# Editing a nanobody against a bacterial nucleotidyltransferase domain protein

An arginine projected from a strand at the edge of this site, offering a binder both a positive charge and a long aliphatic stem. Nearby lay a second arginine and a hydrophobic patch formed by strand, loop and helix residues. The target was a bacterial nucleotidyltransferase domain-containing protein, possibly just one domain of it, and the binder was a 124-residue nanobody.

Target sequence: MSETPMTRQLSAEEMRRYRHSAEMRYLADQAQRDLRCQRAWQLARQAAALLKAQYGVSRVVAFGSLTHPGRFTRWSDLDLAARGLTAGNWLRAMSAVRALSDEIDINLVDVACCSPELATSILRDGVTL

Starting nanobody: QVQLVESGGGLVQAGGSLRLSCAASERIDNFQAMGWFRQAPGKEREFVAAIWLFVDMIDYADSVKGRFTISRDNNKNTISLQMNSLKPEDTAVYYCAALDPARRSIGEEDYDHWGQGTQVTVSS

In silico complex, binder last:
């Protein structure tokens, strides 16, 4: 007595529909990542201008996933390093830049206090704003 | 126009010390890096020391490690080179240089702004 073959396999037509749907979801996700990345760069420049104008910051550098092609996702924070922050103003500066967007969280690093590993990464891959 | 002005050169006996300074016409935080190069008579200009000004990372030529110290003073818009245990082979014109920021790092040997140089002479 032979058992009916268990066909968990999709037909060729069903597989084509599945592949097409997966491709469409991939393209839509990629487009959304690209738009978020574009908004993140605009936000970074806005944050840099604010820090320089109001907090005595001499220079702001973007680093992390934003500066690596394809690494900035919908879950990524915007990583900024600044030189010129003080103990007296850094909490206010952090609050001010984080208030610029509801969508993208900003991590602001005082470059005078960062680890050697992070400093090396910023030197290698950072983009001055 | 960025201007860099070196000072502190002179004549010193072997084993002695000198301190060079380089004053910049703008905030040194505006540069990616600043450094010191030197050129002895009949030789090509060579790297001595640099400081990456945003992250405060420092690099030295092997020939000067342990004897020379580069430092910065943002209030005076200067970098300095403390030169200890000087040897006759340290005799050269010393140049200050500054590297403009870029979206990517550029080669260390292609600094954008240069001073006029200051003579250091170490007699035996």
């Amino acid at each position: 007595m032979s058992e009916t073959p268990m066909t968990r396999q999709l037909s060729a037509e069903e597989m084509r529909r599945y592949r097409h749907s997966a491709e469409m979801r991939y393209l839509a996700d990629q487009a959304q990542r690209d738009l978020r990345c574009q908004r993140a760069w605009q936000l970074a420049r806005q944050a840099a201008a604010l820090l320089k104008a109001q907090y005595g910051v001499s220079r702001v550098v973007a680093f992390g996933s934003l500066t690596h092609p394809g690494r900035f996702t919908r879950w990524s924070d915007l990583d900024l390093a600044a030189r010129g922050l003080t103990a007296g103003n850094w909490l206010r500066a952090m609050s001010a830049v984080r208030a610029l967007s509801d969508e993208i969280d900003i991590n602001l690093v005082d470059v005078a206090c960062c680890s050697p590993e992070l400093a090396t990464s910023i030197l290698r891959d950072g983009v001055t704003l | 126009q960025v201007q860099l002005v070196e000072s502190g050169g002179g004549l010193v006996q072997a084993g002695g010390s000198l301190r060079l300074s380089c004053a910049a016409s703008e905030r040194i935080d505006n540069f990616q890096a600043m450094g010191w190069f030197r050129q002895a008579p009949g030789k090509e200009r060579e790297f001595v020391a640099a400081i990456w000004l945003f992250v405060d990372m420092i690099d030295y030529a092997d020939s000067v490690k342990g004897r020379f110290t580069i430092s910065r003073d943002n209030n005076k818009n200067t970098i300095s080179l403390q030169m200890n245990s000087l040897k006759p082979e340290d005799t050269a014109v010393y140049y200050c240089a500054a590297l403009d920021p870029a979206r990517r790092s550029i080669g260390e040997e292609d600094y954008d702004h240069w001073g006029q140089g200051t003579q250091v002479t170490v007699s035996s």

Nothing was measured at the bench: every structure and outcome here came from computational prediction. Numbering runs sequentially along each chain and follows no antibody scheme. Each round was built on, and compared with, the best design up to that point, called the reference.

At the start, CDR2 covered the hydrophobic patch, with the binder's Phe54 in the middle. CDR1 met the target's Ser58 and Arg59, and CDR3 lay against Arg59 and Thr128.

## Round 1: p.Leu53Glu

The CDR2 edit p.Leu53Glu ranked worse and was dropped. Leu53 had formed a hydrogen bond through its backbone to the target's Arg83, whereas the glutamate variant could not be placed reliably on the target. An acid near an arginine looks attractive, but the original bond was no evidence that the side chain faced that way. Leucine may have helped to support the loop.

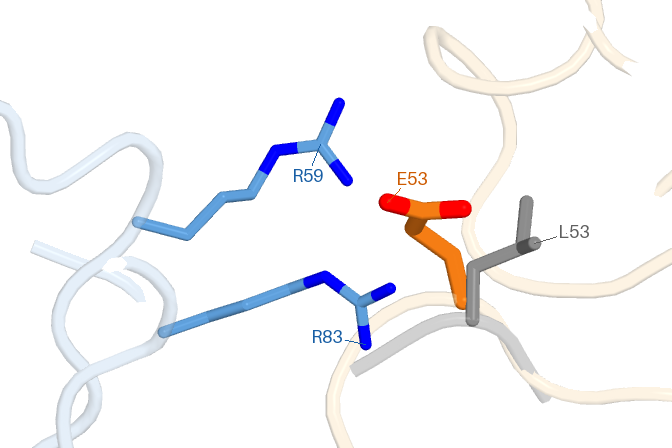
The p.Leu53Glu edit near the target's Arg59 and Arg83, with the old side chain in gray, the new one in orange and target residues in blue. Throughout, dashed lines are the polar contacts of just the one model drawn; the description keeps to bonds found in a majority of the models.

## Round 2: p.Asp29Trp, p.Phe31Leu and p.Asp56Thr

Combining p.Asp29Trp and p.Phe31Leu in CDR1 with p.Asp56Thr in CDR2 gave what was expected to be a weaker binder, so the reference stood. Asp29 had hydrogen-bonded to the target's Ser58 and rested against Arg83. The backbone of Phe31 had bonded to Arg59, and Asp56 had formed a salt bridge with Arg83.

The variant's binding mode was uncertain. Removing both acids near Arg83 may have hurt, as may the bulky tryptophan, but no single edit could be blamed.

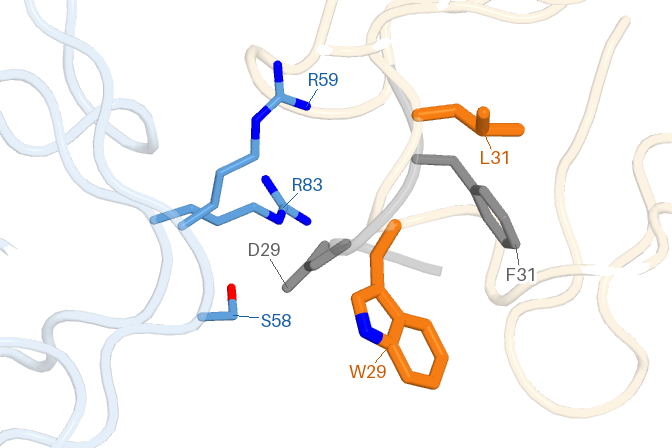
The p.Asp29Trp and p.Phe31Leu edits beside the target's Ser58, Arg59 and Arg83.

## Round 3: p.Gln32Asn

In CDR1, p.Gln32Asn was predicted to stabilize the complex, and the variant became the reference. Asparagine kept the hydrogen bond that glutamine had made to the target's Arg59, while the binder's Arg27 lost contact with Ser58. A shorter amide has less flexibility to give up on binding, which may have helped, though the contacts themselves did not explain the gain.

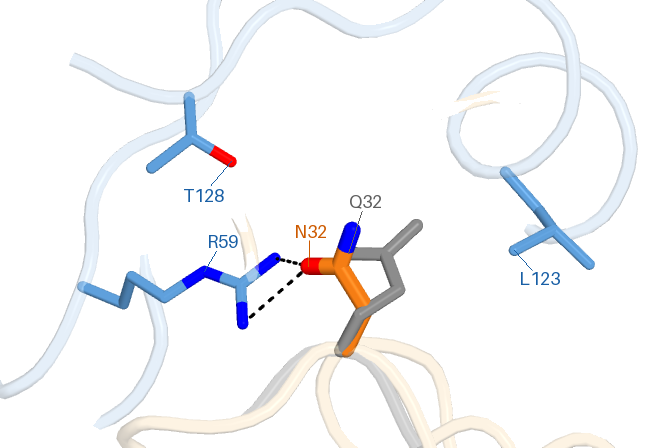
The p.Gln32Asn edit with the target's Arg59, Leu123 and Thr128.

## Round 4: p.Asn32Asp

At the same position, p.Asn32Asp ranked worse, and asparagine stayed. The neutral amide had hydrogen-bonded to the target's Arg59, but the similarly sized acid yielded no dependable model of the complex. Being near an arginine was apparently not enough to suit a negative charge. Perhaps the carboxylate would have lost water without reaching a good pairing geometry.

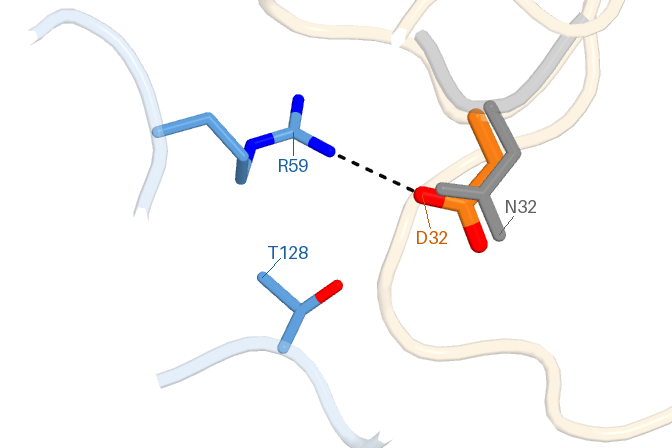
The p.Asn32Asp edit near the target's Arg59 and Thr128.

## Round 5: p.Asn32Tyr, p.Met57Ile and p.Pro101Asp

This round edited each CDR, with p.Asn32Tyr, p.Met57Ile and p.Pro101Asp. The result was expected to be a far stronger binder, and all three were carried forward.

Tyr32 lay against the target's Arg59 where asparagine had hydrogen-bonded to it. Ile57 kept methionine's contact with Ala119 and also reached Leu123 on the same helix. In CDR3, Pro101 had by then only grazed Arg59 and Thr128, whereas Asp101 formed a salt bridge with the former and packed against the latter.

The surroundings changed too. The backbones of the binder's Asn30 and Asp100 gained hydrogen bonds to Arg59, and Ala102 settled against the target's Val127. Asp29 let go of Ser58, and Phe31 lost its backbone bond to Arg59. Surrounding that arginine with a ring, an acid and backbone partners plausibly drove the gain, but this round could not divide the credit.

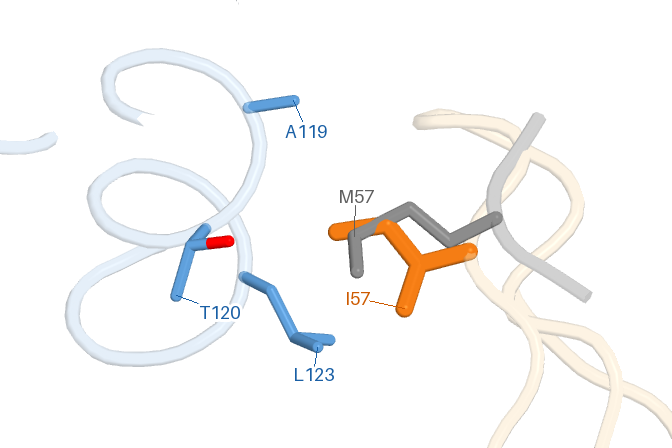
The p.Met57Ile edit beside the target's Ala119, Thr120 and Leu123.

## Round 6: p.Tyr32Phe

Removing a hydroxyl from CDR1 through p.Tyr32Phe was predicted to destabilize the complex, so tyrosine was retained. Phenylalanine still lay against the target's Arg59 and even added a contact with Leu123, so lost packing was not the explanation. No hydrogen bond from the hydroxyl to the target had been seen, but the more polar ring may have better suited a spot beside a charged group.

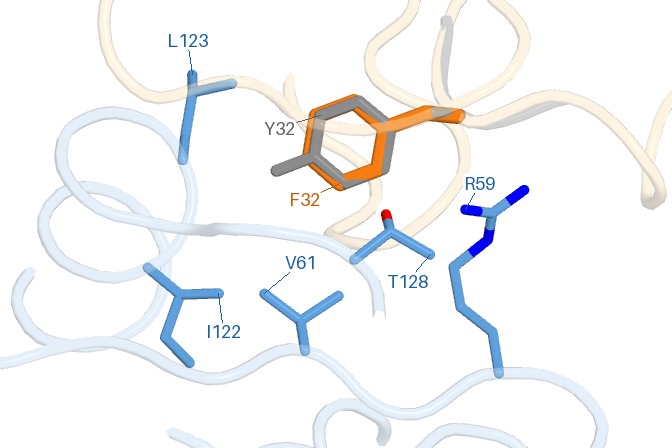
The p.Tyr32Phe edit among the target's Arg59, Val61, Ile122, Leu123 and Thr128.

## Round 7: p.Arg104Ser

With p.Arg104Ser in CDR3, the design ranked about the same, and the reference was unchanged. Arg104 had hydrogen-bonded to the backbone of the target's Thr67 and rested on Thr67 and Val127. Serine merely brushed Gly126 and Val127. The arginine's contacts therefore seemed to be worth little overall, perhaps because pinning down a long, flexible side chain costs about as much as it returns.

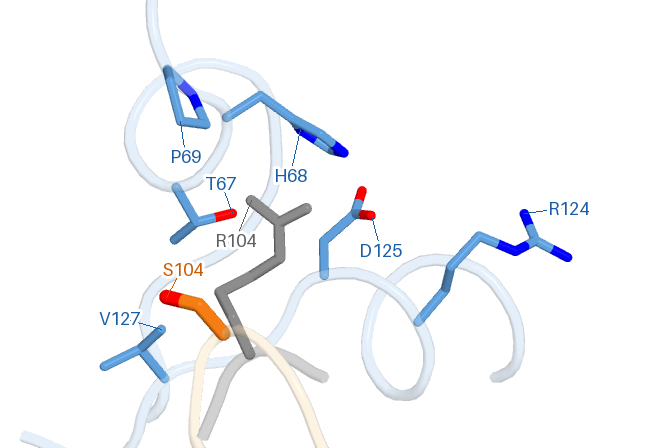
The p.Arg104Ser edit near the target's Thr67, His68, Asp125 and Val127.

## Round 8: p.Phe31Tyr, p.Ala102Leu and p.Arg104Leu

Together, p.Phe31Tyr in CDR1 and p.Ala102Leu and p.Arg104Leu in CDR3 ranked far worse, and none was kept. Phe31 had been only lightly in touch with the target's Arg59, and Arg104 had reached Thr67 and Val127. Ala102 had sat close against Val127 while hydrogen-bonding to Thr128, including from backbone to backbone.

No convincing complex emerged for the variant. Main-chain pairing needs a close approach, so a leucine at 102 could have pushed the chains apart. That remained a suspicion, because the edit was never tested alone.

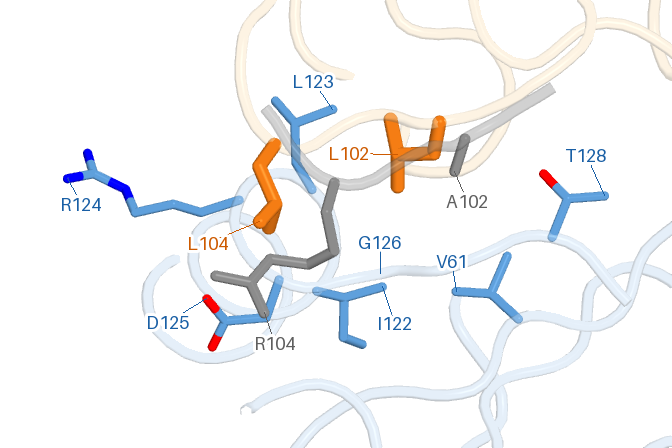
The p.Ala102Leu and p.Arg104Leu edits near the target's Val61, Leu123, Asp125, Gly126 and Thr128.

## Round 9: p.Trp52Leu, p.Asp100Gly and p.Asp101Leu

A far weaker binder was expected from p.Trp52Leu in CDR2 combined with p.Asp100Gly and p.Asp101Leu in CDR3, and the set was discarded. Trp52 had covered the target's Leu123. Asp100 had bonded to Arg59 through its backbone, and Asp101 had supplied the salt bridge to it while touching Thr128.

The prediction did not settle on a trustworthy arrangement. Loss of the charge pair was a likely contributor, although the smaller side chain at 52 and a loop-loosening glycine could also have mattered.

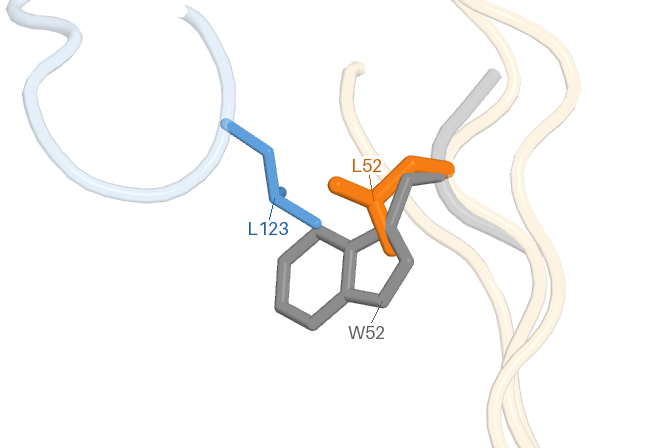
The p.Trp52Leu edit beside the target's Leu123, with the variant laid onto the earlier design's pose.

## Round 10: p.Asp101Phe

On its own, the CDR3 edit p.Asp101Phe was predicted to destabilize the complex severely, and it was rejected. Aspartate had paired with the target's Arg59 and packed against Thr128; with phenylalanine, the nanobody's placement became unreliable. Aromatic rings can stack on arginine, but here a ring did not substitute for the acid. Either the missing charge or the extra bulk could have been responsible.

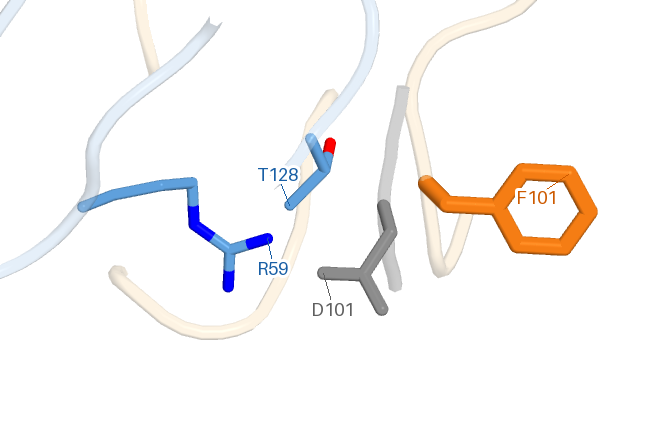
The p.Asp101Phe edit facing the target's Arg59 and Thr128.

## Round 11: p.Trp52Tyr

Back in CDR2, p.Trp52Tyr ranked better and gave the next reference. Tyrosine rested on the target's Leu123 just as tryptophan had, and the binder's Arg104 gained a contact with the target's His68. A single ring was apparently enough to cover that leucine and may have fitted more easily. The contacts offered no firmer explanation.

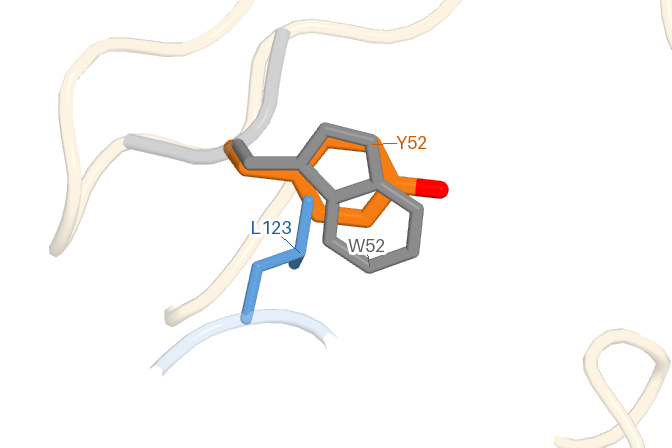
The p.Trp52Tyr edit against the target's Leu123.

## Round 12: p.Asp101Leu

Tested alone, p.Asp101Leu in CDR3 was expected to make a much weaker binder, so aspartate remained. Leucine still packed against the target's Thr128, but the salt bridge to Arg59 was gone. The binder's Ala102 gained a contact with Val61, and Arg103 paired its backbone with that of the target's Gly126, yet these did not compensate.

Leucine is close to aspartate in shape, so this round pointed to charge more clearly than phenylalanine had. It also suggested that this edit could have accounted for much of the loss in round 9.

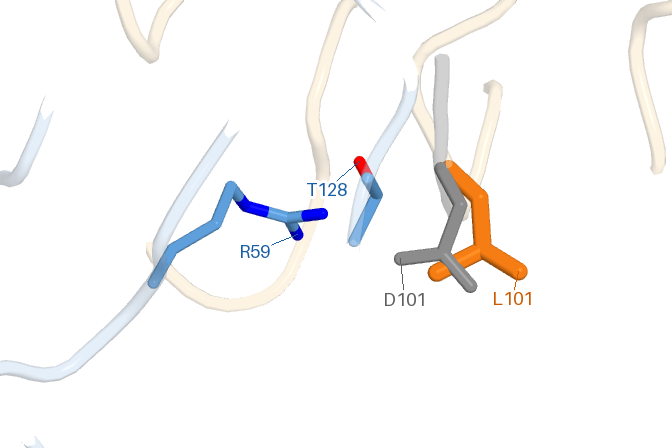
The p.Asp101Leu edit beside the target's Arg59 and Thr128.

## Round 13: p.Phe54Leu

The CDR2 edit p.Phe54Leu ranked far worse and was not kept. Phe54 had filled a pocket lined by the target's Arg59, Val61, Ala81, Ala82 and Arg83 on the strands, Val111 in a loop and Ile122 on a helix. Its backbone had also hydrogen-bonded to Arg83. The leucine variant had no well-defined position on the target, possibly because the smaller side chain could not span the pocket.

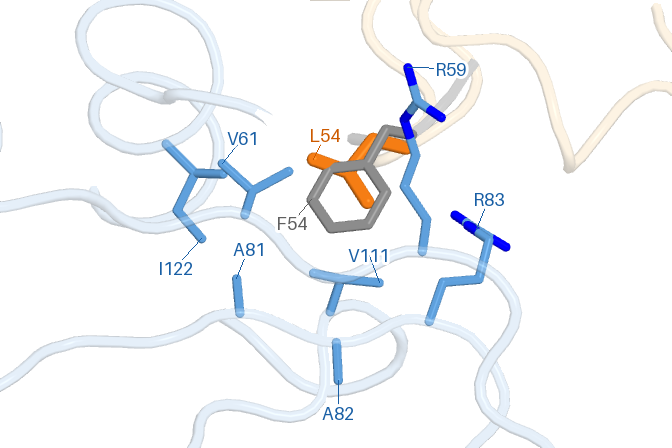
The p.Phe54Leu edit among the target's Arg59, Val61, Ala81, Ala82, Arg83, Val111 and Ile122.

## Round 14: p.Phe54Ile

A large destabilization was predicted for p.Phe54Ile, which left phenylalanine in place. Where the ring had bridged the target's strands and Ile122, isoleucine produced no credible complex. Both aliphatic replacements had now fared badly, suggesting that hydrophobicity alone was insufficient. The pocket seemed to need the reach and flat face of an aromatic ring.

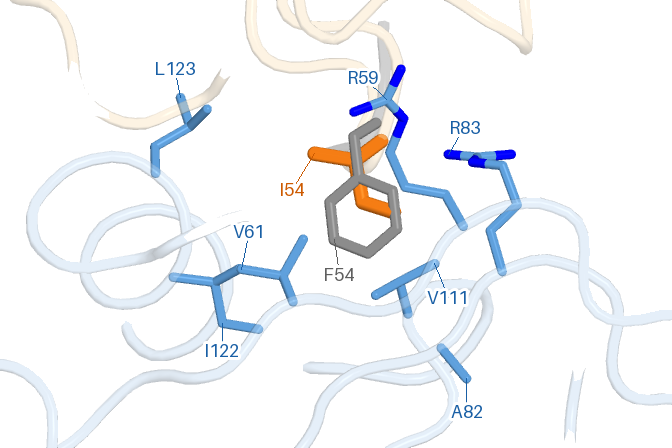
The p.Phe54Ile edit with the target's Arg59, Val61, Ala82, Arg83, Val111, Ile122 and Leu123.

## Round 15: p.Asp56Ser

Predicted stability was essentially unchanged by p.Asp56Ser in CDR2, and the reference kept its aspartate. The salt bridge to the target's Arg83 became a hydrogen bond from serine. A neutral polar partner thus appeared adequate for this arginine, perhaps because water weakened the charge pair. This also made the lost charge at 56 a less likely sole cause of the round 2 result.

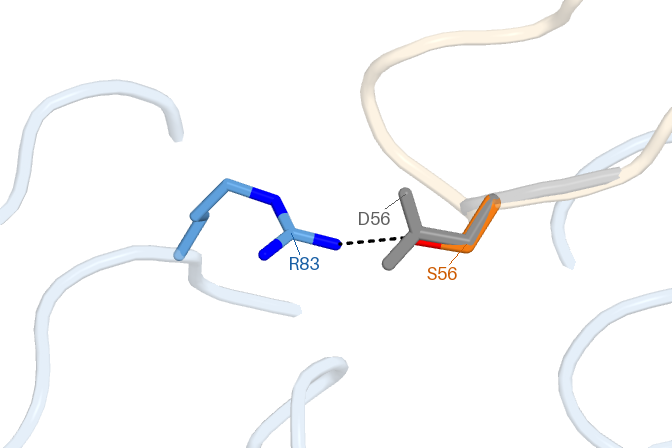
The p.Asp56Ser edit next to the target's Arg83.

## Round 16: p.Arg104His

The CDR3 edit p.Arg104His ranked level with the reference and was not adopted. Arg104 had hydrogen-bonded to the target's His68 and the backbone of Thr67, and had lain against both residues and Asp125. Histidine kept only the bond to the Thr67 backbone. As with serine, shedding contacts here made little difference, which suggested a tolerant edge of the interface.

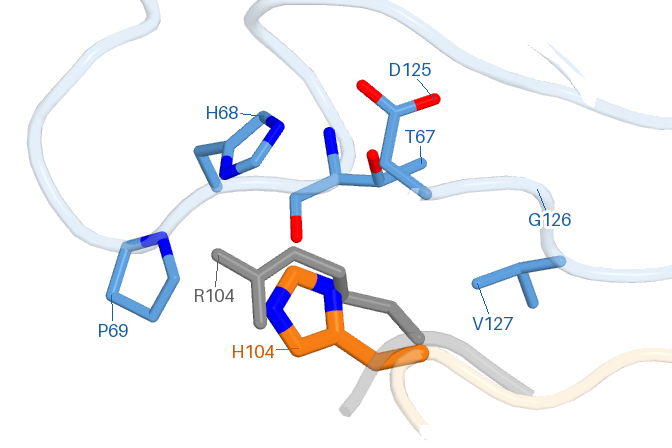
The p.Arg104His edit near the target's Thr67, His68, Pro69 and Asp125.

## The resulting design

The best design overall was the one from round 11. It differed from the start by p.Gln32Tyr, p.Trp52Tyr, p.Met57Ile and p.Pro101Asp, ranked far better, and had a confidently predicted interface.

Final nanobody: QVQLVESGGGLVQAGGSLRLSCAASERIDNFYAMGWFRQAPGKEREFVAAIYLFVDIIDYADSVKGRFTISRDNNKNTISLQMNSLKPEDTAVYYCAALDDARRSIGEEDYDHWGQGTQVTVSS

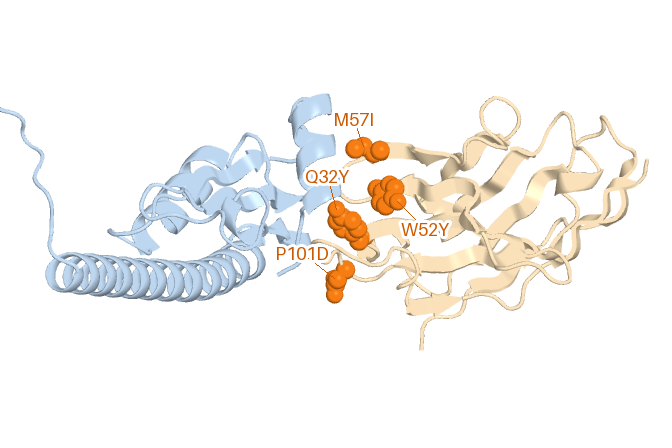
The whole final complex, with the target in pale blue, the binder in pale orange and side chains that differ from the start as orange spheres.

## What this target wants from a binder

The predictions favored two anchors on the binder: phenylalanine at 54, filling the pocket between the target's strands and Ile122, and aspartate at 101, pairing with the target's Arg59. Around that arginine, they preferred tyrosine to phenylalanine at binder position 32, with the backbones of Asn30 and Asp100 adding hydrogen bonds.

The target's helix from Ala119 to Leu123 was covered by the binder's Tyr52, Val55 and Ile57. Tyrosine was favored over tryptophan at 52, while isoleucine at 57 was supported only as part of a combination. Ala102 paired its backbone with the target's Thr128, so a small residue there looked prudent. There was more freedom at 56, where serine matched aspartate, and at 104, where serine and histidine each matched arginine.

The predictions argued against aliphatic replacements at 54, hydrophobic residues at 101, and acids placed at 32 or 53 simply because a target arginine was close.